Redesigning a minibinder for a rice tropinone reductase

The target is a putative tropinone reductase from Oryza, possibly one domain of it: MNQVTRNLASEWARDGVRVNCVAPGYIKTPLLADYVASEIFEESDYSRIPLGRVGDPEEISSLVAFLCMPAASYITGQVICVDGGSILS

The starting binder has 66 residues: PPKFKDVNPPDEPIEDGKVEIELPDGKKITIDLDDDPSQDDDEEIASYMFLIIVKGDRVKVLVREV

Predicted complex (target, then binder):
């Protein structure tokens, strides 16, 4: 995924095209809520997330929306993990 | 998993400030670019990586399952 994003961004930049990727981490969904309620997902799993929590779905959709907007016009070729810092572990 | 090699730049403007994203199974989710993103089907948005391709006011968003 990272290489595809960079290759397309590089190739298409001269045509005024930006290409970015958003990769979600652990997000509060009905499936994850079931795991938490059944204690499959435990407190020690939160310690592996530097921000100490799972994300909300709007924390993903807000970034996708932002990357579509003119305010993001200088951002291209980026793969952005929205994961509370989990990838650093 | 789908490959992006044959992806083309977007050729249609978005409508009403909304981006419609087609999932691999034919379902669609909508991201509102205004201030108040809807949470309808928002849990499905967390199941995908998003490739966001923008040319001016034209947007294409492609997905791959995580």
């Amino acid at each position: 995924m990272n290489q595809v994003t960079r290759n397309l961004a590089s190739e298409w930049a001269r045509d005024g095209v930006r290409v970015n990727c958003v990769a979600p981490g652990y997000i509060k969904t009905p499936l994850l809520a079931d795991y938490v309620a059944s204690e499959i997902f435990e407190e020690s799993d939160y310690s592996r997330i530097p921000l100490g929590r799972v994300g909300d779905p709007e924390e993903i959709s807000s970034l996708v929306a932002f990357l579509c907007m003119p305010a993001a016009s200088y951002i291209t070729g980026q793969v952005i993990c929205v994961d509370g810092g989990s990838i650093l572990s | 998993p789908p490959k992006f090699k044959d992806v083309n730049p977007p050729d249609e403007p978005i409508e009403d400030g909304k981006v419609e994203i087609e999932l691999p199974d034919g379902k669609k989710i909508t991201i509102d670019l205004d201030d108040d993103p809807s949470q309808d089907d928002d849990e499905e948005i967390a199941s995908y990586m998003f490739l966001i391709i923008v040319k001016g006011d034209r947007v294409k968003v492609l997905v791959r399952e995580v």

The site centres on a target strand, Arg18 to Pro24, flanked by a helix bearing Trp12 and a helical stretch from Pro57 to Cys68. The binder's third strand pairs with that strand through backbone hydrogen bonds. All structures and binding effects here come from computation, not experiment.

Each mutant is compared with its parent, the best design so far. Residues belong to the binder unless marked as the target's.

1. How do serine in place of Phe50 and alanine in place of Ile53 affect binding? On the pairing strand, Phe50 touches target Ile60 and Val64, and Ile53 target Trp12 and Val19. Result: Very negatively, the prediction says. No reliable pose emerges, probably because both faces of the strand lose hydrophobic packing.

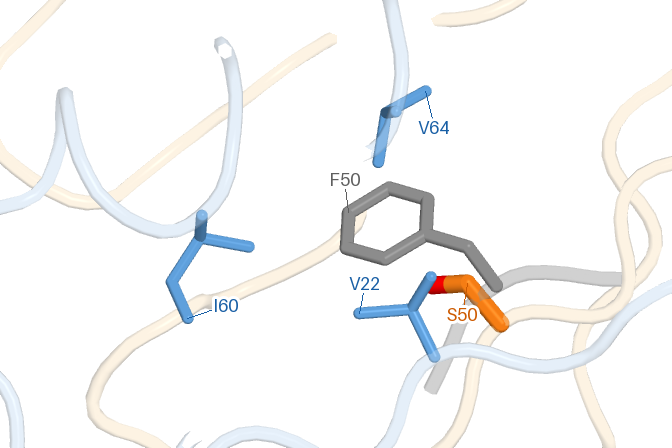
Serine (orange) in place of Phe50 (gray), with target Val22, Ile60 and Val64 (blue). Each close-up shows one of several predicted models, with close polar atoms joined by dashes; the text goes by what most predictions agree on, which may be fewer bonds.

2. How would tyrosine in place of Phe4, proline in place of Val7 and glutamate in place of Ile53 alter engagement? Loop residues Phe4 and Val7 touch target Met1 and Trp12 respectively, the latter shared with Ile53. Result: Predicted engagement weakens greatly. The binder's placement becomes uncertain, perhaps because glutamate brings charge to a nonpolar patch.

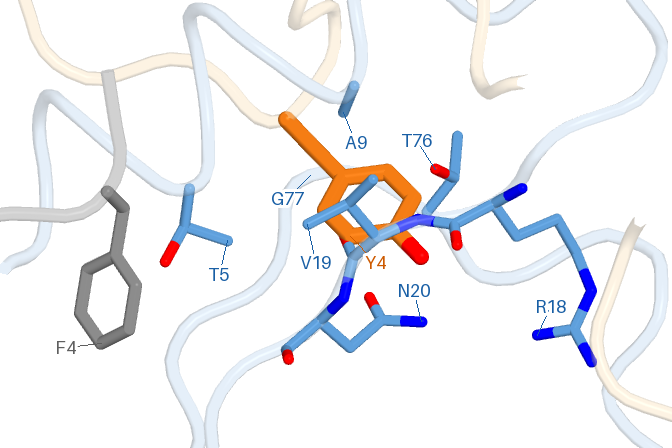
Tyrosine in place of Phe4, overlaid on the parent's pose, with target Thr5, Val19 and Asn20.

3. Are lysine in place of Asn8 and serine in place of Phe50 worth it? Loop residue Asn8 grazes target Trp12, while Phe50 rests against target Ile60 and Val64. Result: Probably not; binding is predicted to plummet. No dependable pose appears, and the recurring serine is the likelier cause.

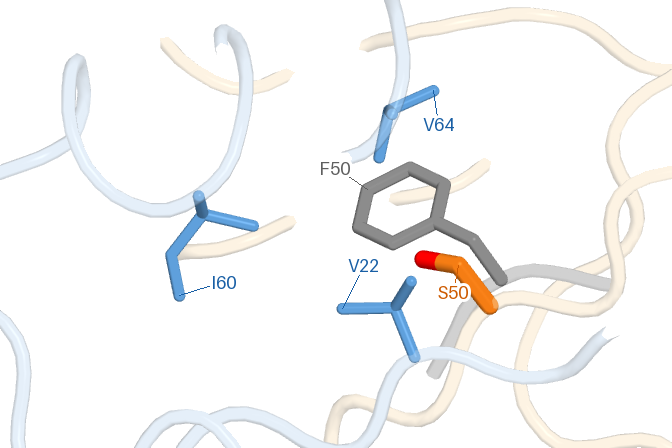
Serine in place of Phe50, with target Val22, Ile60 and Val64.

4. Tighter, looser or the same with tryptophan in place of Phe50 and phenylalanine in place of Val54? Both originals pair with the target strand, also touching target Val64 and Cys68 respectively. Result: Far looser, as modelled. The complex is uncertain; larger side chains may obstruct the pairing.

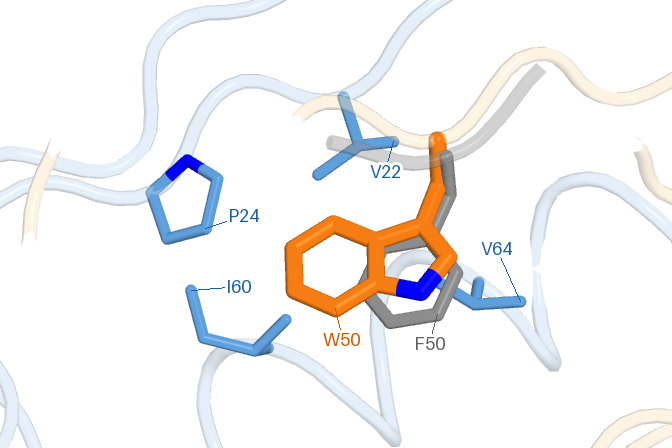
Tryptophan in place of Phe50, with target Val22, Pro24, Ile60 and Val64.

5. What is the impact of phenylalanine in place of Ile45, alanine in place of Met49 and glutamate in place of Lys55? Helical Ile45 touches target Ser61; on the strand, Met49 meets target Met1 and Ala23, and Lys55 target Val17. Result: Negative, by prediction. Both strand positions keep their partners, but the binder shifts and Phe45 meets target Tyr26 and Tyr35, suggesting the ring fits poorly at the old spot.

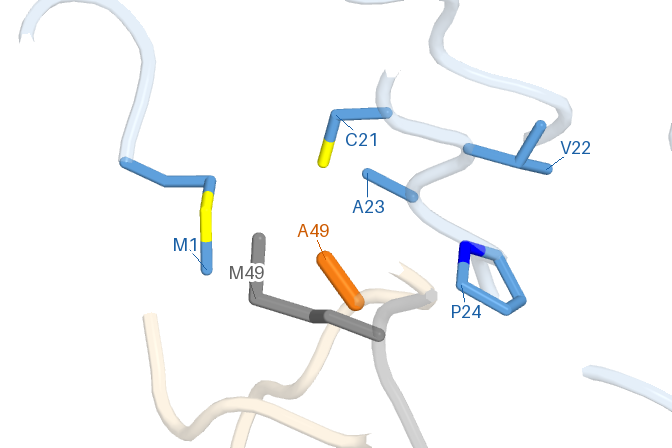
Alanine in place of Met49, with target Met1, Cys21 and Ala23.

6. How would engagement respond to asparagine in place of Ile31 and arginine in place of Glu43? Second-strand Ile31 contacts target Val64 and Ala65, and helical Glu43 target Thr29 and Pro30. Result: It is expected to weaken. The binder moves, Asn31 trades target Val64 for Ser61, and Arg43 only skims target Thr29. Either added polarity or reversed charge could be responsible.

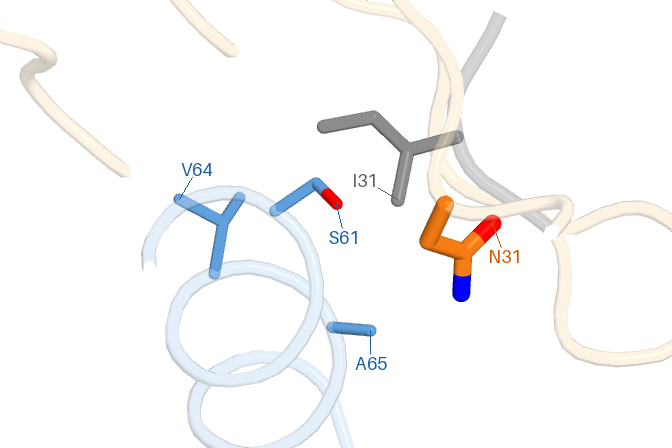
Asparagine in place of Ile31, with target Ser61, Val64 and Ala65.

7. Is it worth putting serine in place of Ala46 and phenylalanine in place of Arg64? Helical Ala46 touches target Ile27, and fourth-strand Arg64 target Met1. Result: Probably not; predicted binding falls. In a shifted pose, Phe64 retains target Met1 but Ser46 has no lasting partner, hinting that a hydroxyl suits this nonpolar spot poorly.

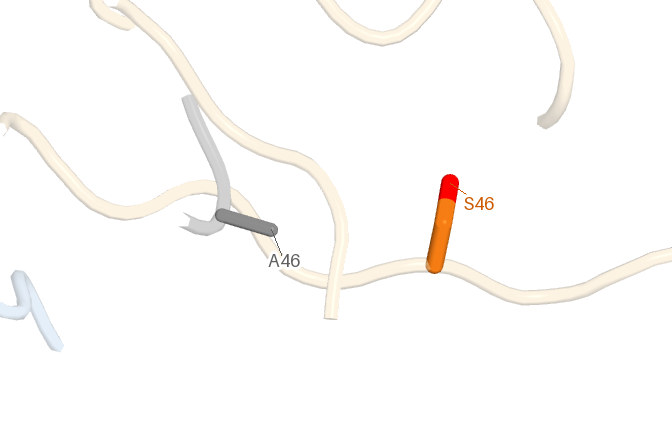
Serine in place of Ala46, with the parent overlaid on the new pose.

8. What is the verdict on tryptophan in place of Tyr48, leucine in place of Phe50 and serine in place of Ile52? Loop residue Tyr48 brushes target Val22 and Pro24; the other two together cover target Ile60, Val64 and Leu67. Result: Much looser predicted binding. Without a trustworthy pose, contacts cannot identify the cause.

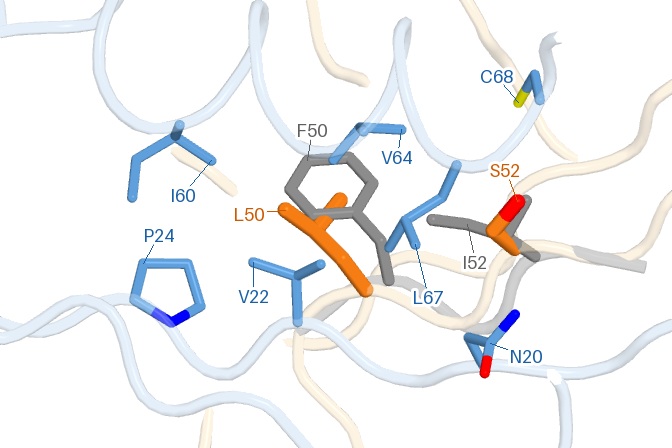
Leucine and serine in place of Phe50 and Ile52, with target Ile60, Val64 and Leu67.

9. What effect do phenylalanine in place of Pro9 and glutamate in place of Pro37 have? Both sit in loops, Pro9 against target Trp12 and Pro37 just reaching target Ser61 and Ser62. Result: A negative one is predicted. Neither newcomer holds a contact and the binder shifts, possibly because the prolines kept those loops in shape.

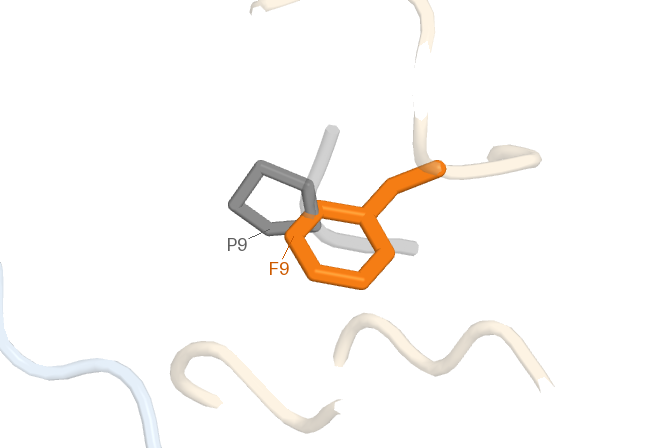
Phenylalanine in place of Pro9, with the parent overlaid on the new pose.

10. How would serine in place of Asp42, leucine in place of Ile45 and leucine in place of Val66 alter engagement? In the helix, Asp42 grazes target Pro57 and Ile45 contacts target Ser61; terminal Val66 touches target Pro24. Result: Predicted engagement strengthens greatly, making this the parent. Ser42 hydrogen-bonds to target Ser61 and lies against target Pro57 and Glu58. Glu43 and Ala46 also reach that proline, while Leu45 and Ile31 ease away and Leu66 keeps its partner. Removing an acid near target Glu58 may let the helix settle, though no change is tested alone.

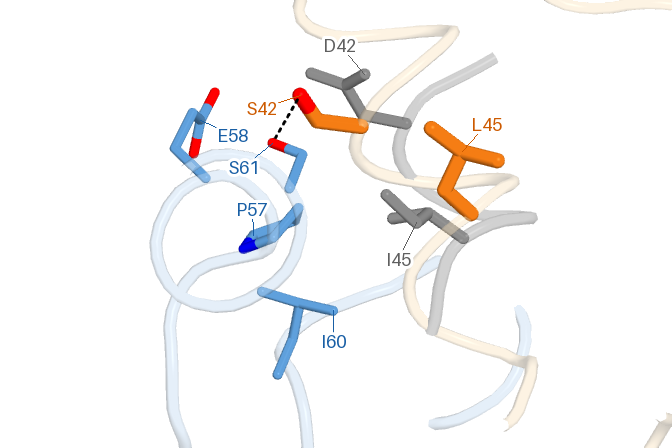
Serine and leucine in place of Asp42 and Ile45, with target Pro57, Glu58 and Ser61.

11. Are methionine in place of Phe4, methionine in place of Leu45 and glutamate in place of Gly56 worthwhile? Phe4 now lacks a steady partner, Leu45 brushes target Ser61, and loop residue Gly56 grazes target Gly16. Result: Probably not; binding is expected to drop. Met45 reaches target Ser61 and Val64, but Ala46 loses target Pro57, so the longer side chain may unsettle the helix.

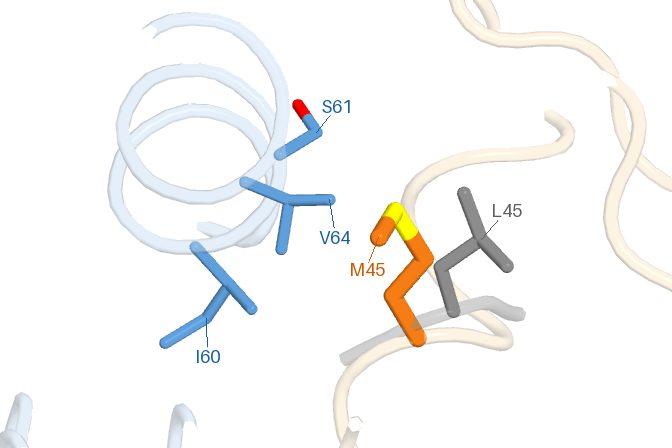
Methionine in place of Leu45, with target Ile60, Ser61 and Val64.

12. Tighter, looser or unchanged with isoleucine in place of Ser42 and asparagine in place of Leu51? Ser42 hydrogen-bonds to target Ser61, and strand residue Leu51 touches target Thr5 and Val19. Result: Far looser, by prediction. Ile42 cannot make that bond, and Asn51 hydrogen-bonds to target Thr5 but gives up target Val19. Both losses plausibly matter.

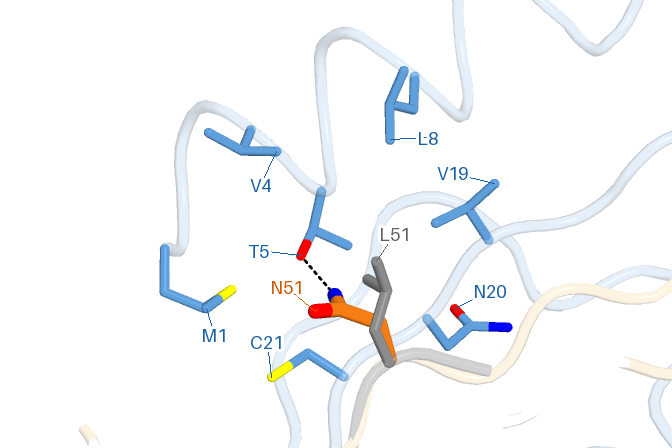
Asparagine in place of Leu51, with target Thr5, Leu8 and Val19.

13. What is the impact of histidine in place of Pro9, valine in place of Gln39 and isoleucine in place of Ala46? Pro9 meets target Trp12, helical Gln39 skims target Glu58, and Ala46 touches target Ile27 and Pro57. Result: Strongly negative, as computed. None of the three holds a contact, and Ser42 loses its hydrogen bond. Isoleucine may be too bulky for the helix to sit close.

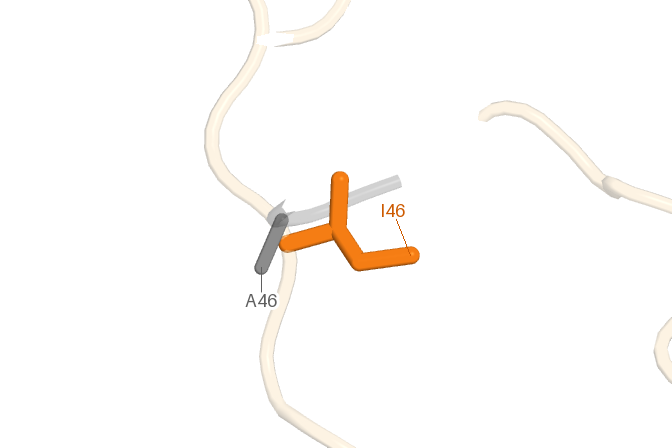
Isoleucine in place of Ala46, with the parent overlaid on the new pose.

14. How would engagement respond to isoleucine in place of both Met49 and Phe50, plus leucine in place of Val59? Met49 touches target Met1 and Ala23; Phe50, target Val22, Ile60 and Val64; fourth-strand Val59, target Cys68. Result: Predicted engagement is about the same, and the parent stays. Contacts with target Ala23 and Ile60 lapse at these positions, but Ile50 preserves the backbone pairing. Staying hydrophobic seems to soften the losses.

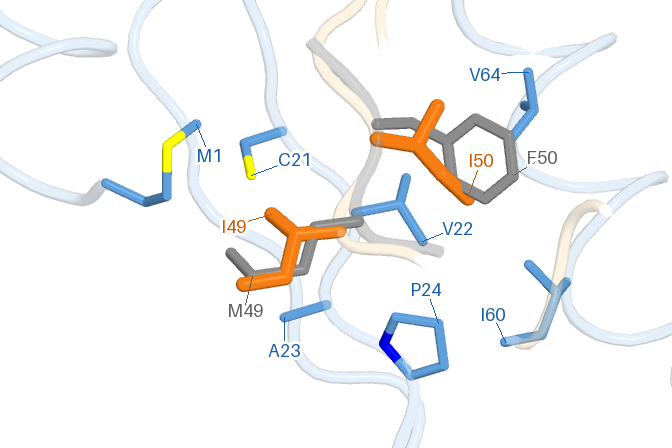
Isoleucine in place of Met49 and Phe50, with target Met1, Val22 and Val64.

15. Are leucine in place of Ile31 and glutamine in place of Ser47 worth it? Ile31 now only grazes target Val64 and Ala65, and helical Ser47 has no regular partner. Result: Probably, yes; a gain is predicted, and this becomes the parent. Leu31 nestles against both those residues and Gln47 meets target Thr29, so either may help through better reach.

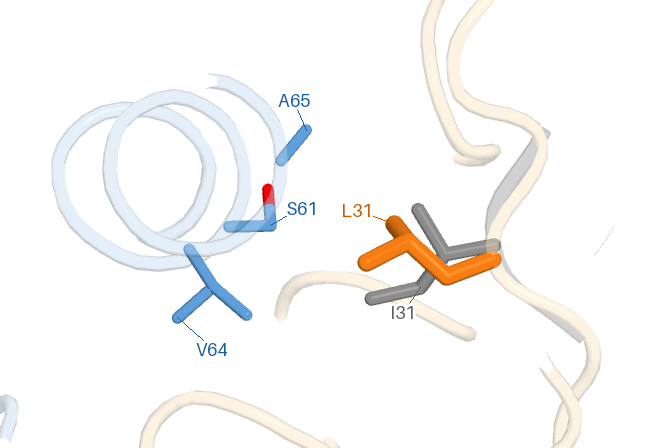
Leucine in place of Ile31, with target Ser61, Val64 and Ala65.

16. What is the verdict on tyrosine in place of Leu33, tryptophan in place of Ser42 and leucine in place of Gln47? Loop residue Leu33 covers target Ala65, Cys68 and Met69, Ser42 bonds to target Ser61, and Gln47 touches target Thr29. Result: Much looser, as modelled. Tyr33 trades target Cys68 for Ser62, Trp42 lacks the hydrogen bond, and Leu47 disengages. Asp36 also nears target Glu58, possibly adding repulsion.

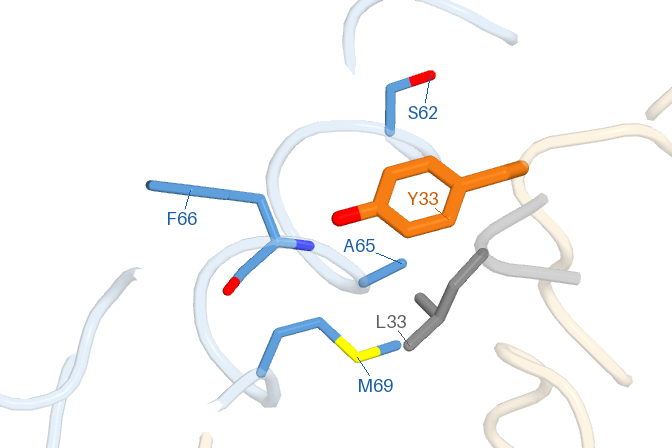
Tyrosine in place of Leu33, the parent overlaid on the new pose, with target Ser62, Ala65 and Met69.

17. How do serine in place of Asn8 and asparagine in place of Ile52 affect binding? Asn8 brushes target Trp12; Ile52 pairs with target Asn20 and contacts target Val64 and Leu67. Result: Positively, by prediction, and both changes are kept. Ser8 remains peripheral, while Asn52 keeps the pairing and hydrogen-bonds to the backbone of target Val64, which may outweigh the lost packing.

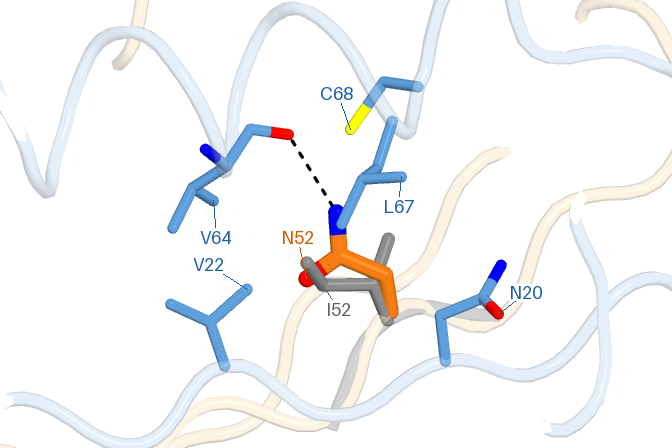
Asparagine in place of Ile52, with target Asn20, Val64 and Leu67.

The best design combines mutants 10, 15 and 17, has a confidently modelled interface, and is predicted to bind far better than the start: PPKFKDVSPPDEPIEDGKVEIELPDGKKITLDLDDDPSQDDSEELAQYMFLNIVKGDRVKVLVREL

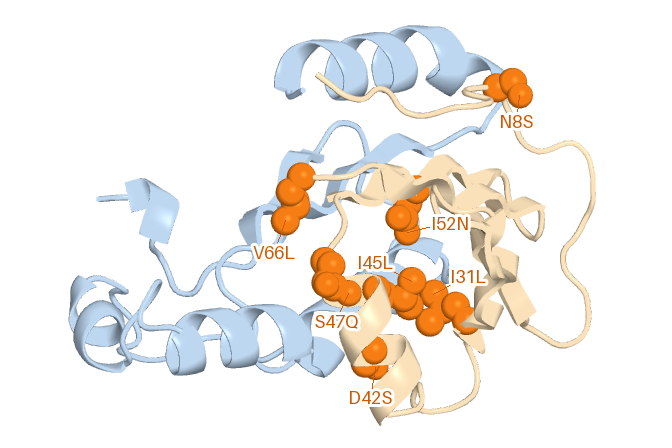
The final complex, target pale blue and binder pale orange, with changed side chains as orange spheres.

The predictions favor a binder strand paired with target Val22, Asn20 and Arg18 through positions 50, 52 and 54. They prefer hydrophobic side chains at 49, 50, 51, 53 and 54, while 52 accepts a hydrogen-bonding asparagine. The binder helix does best with small residues facing target Pro57, serine at 42 and alanine at 46, and with glutamine at 47. Leucines at 31 and 33 suit the patch around target Ala65.

Because changes always come in groups, the warnings are inferences: avoid serine at 50, small or polar replacements at 51 and 53, removing the loop proline at 9, and extra bulk at 42, 46, 50 or 54.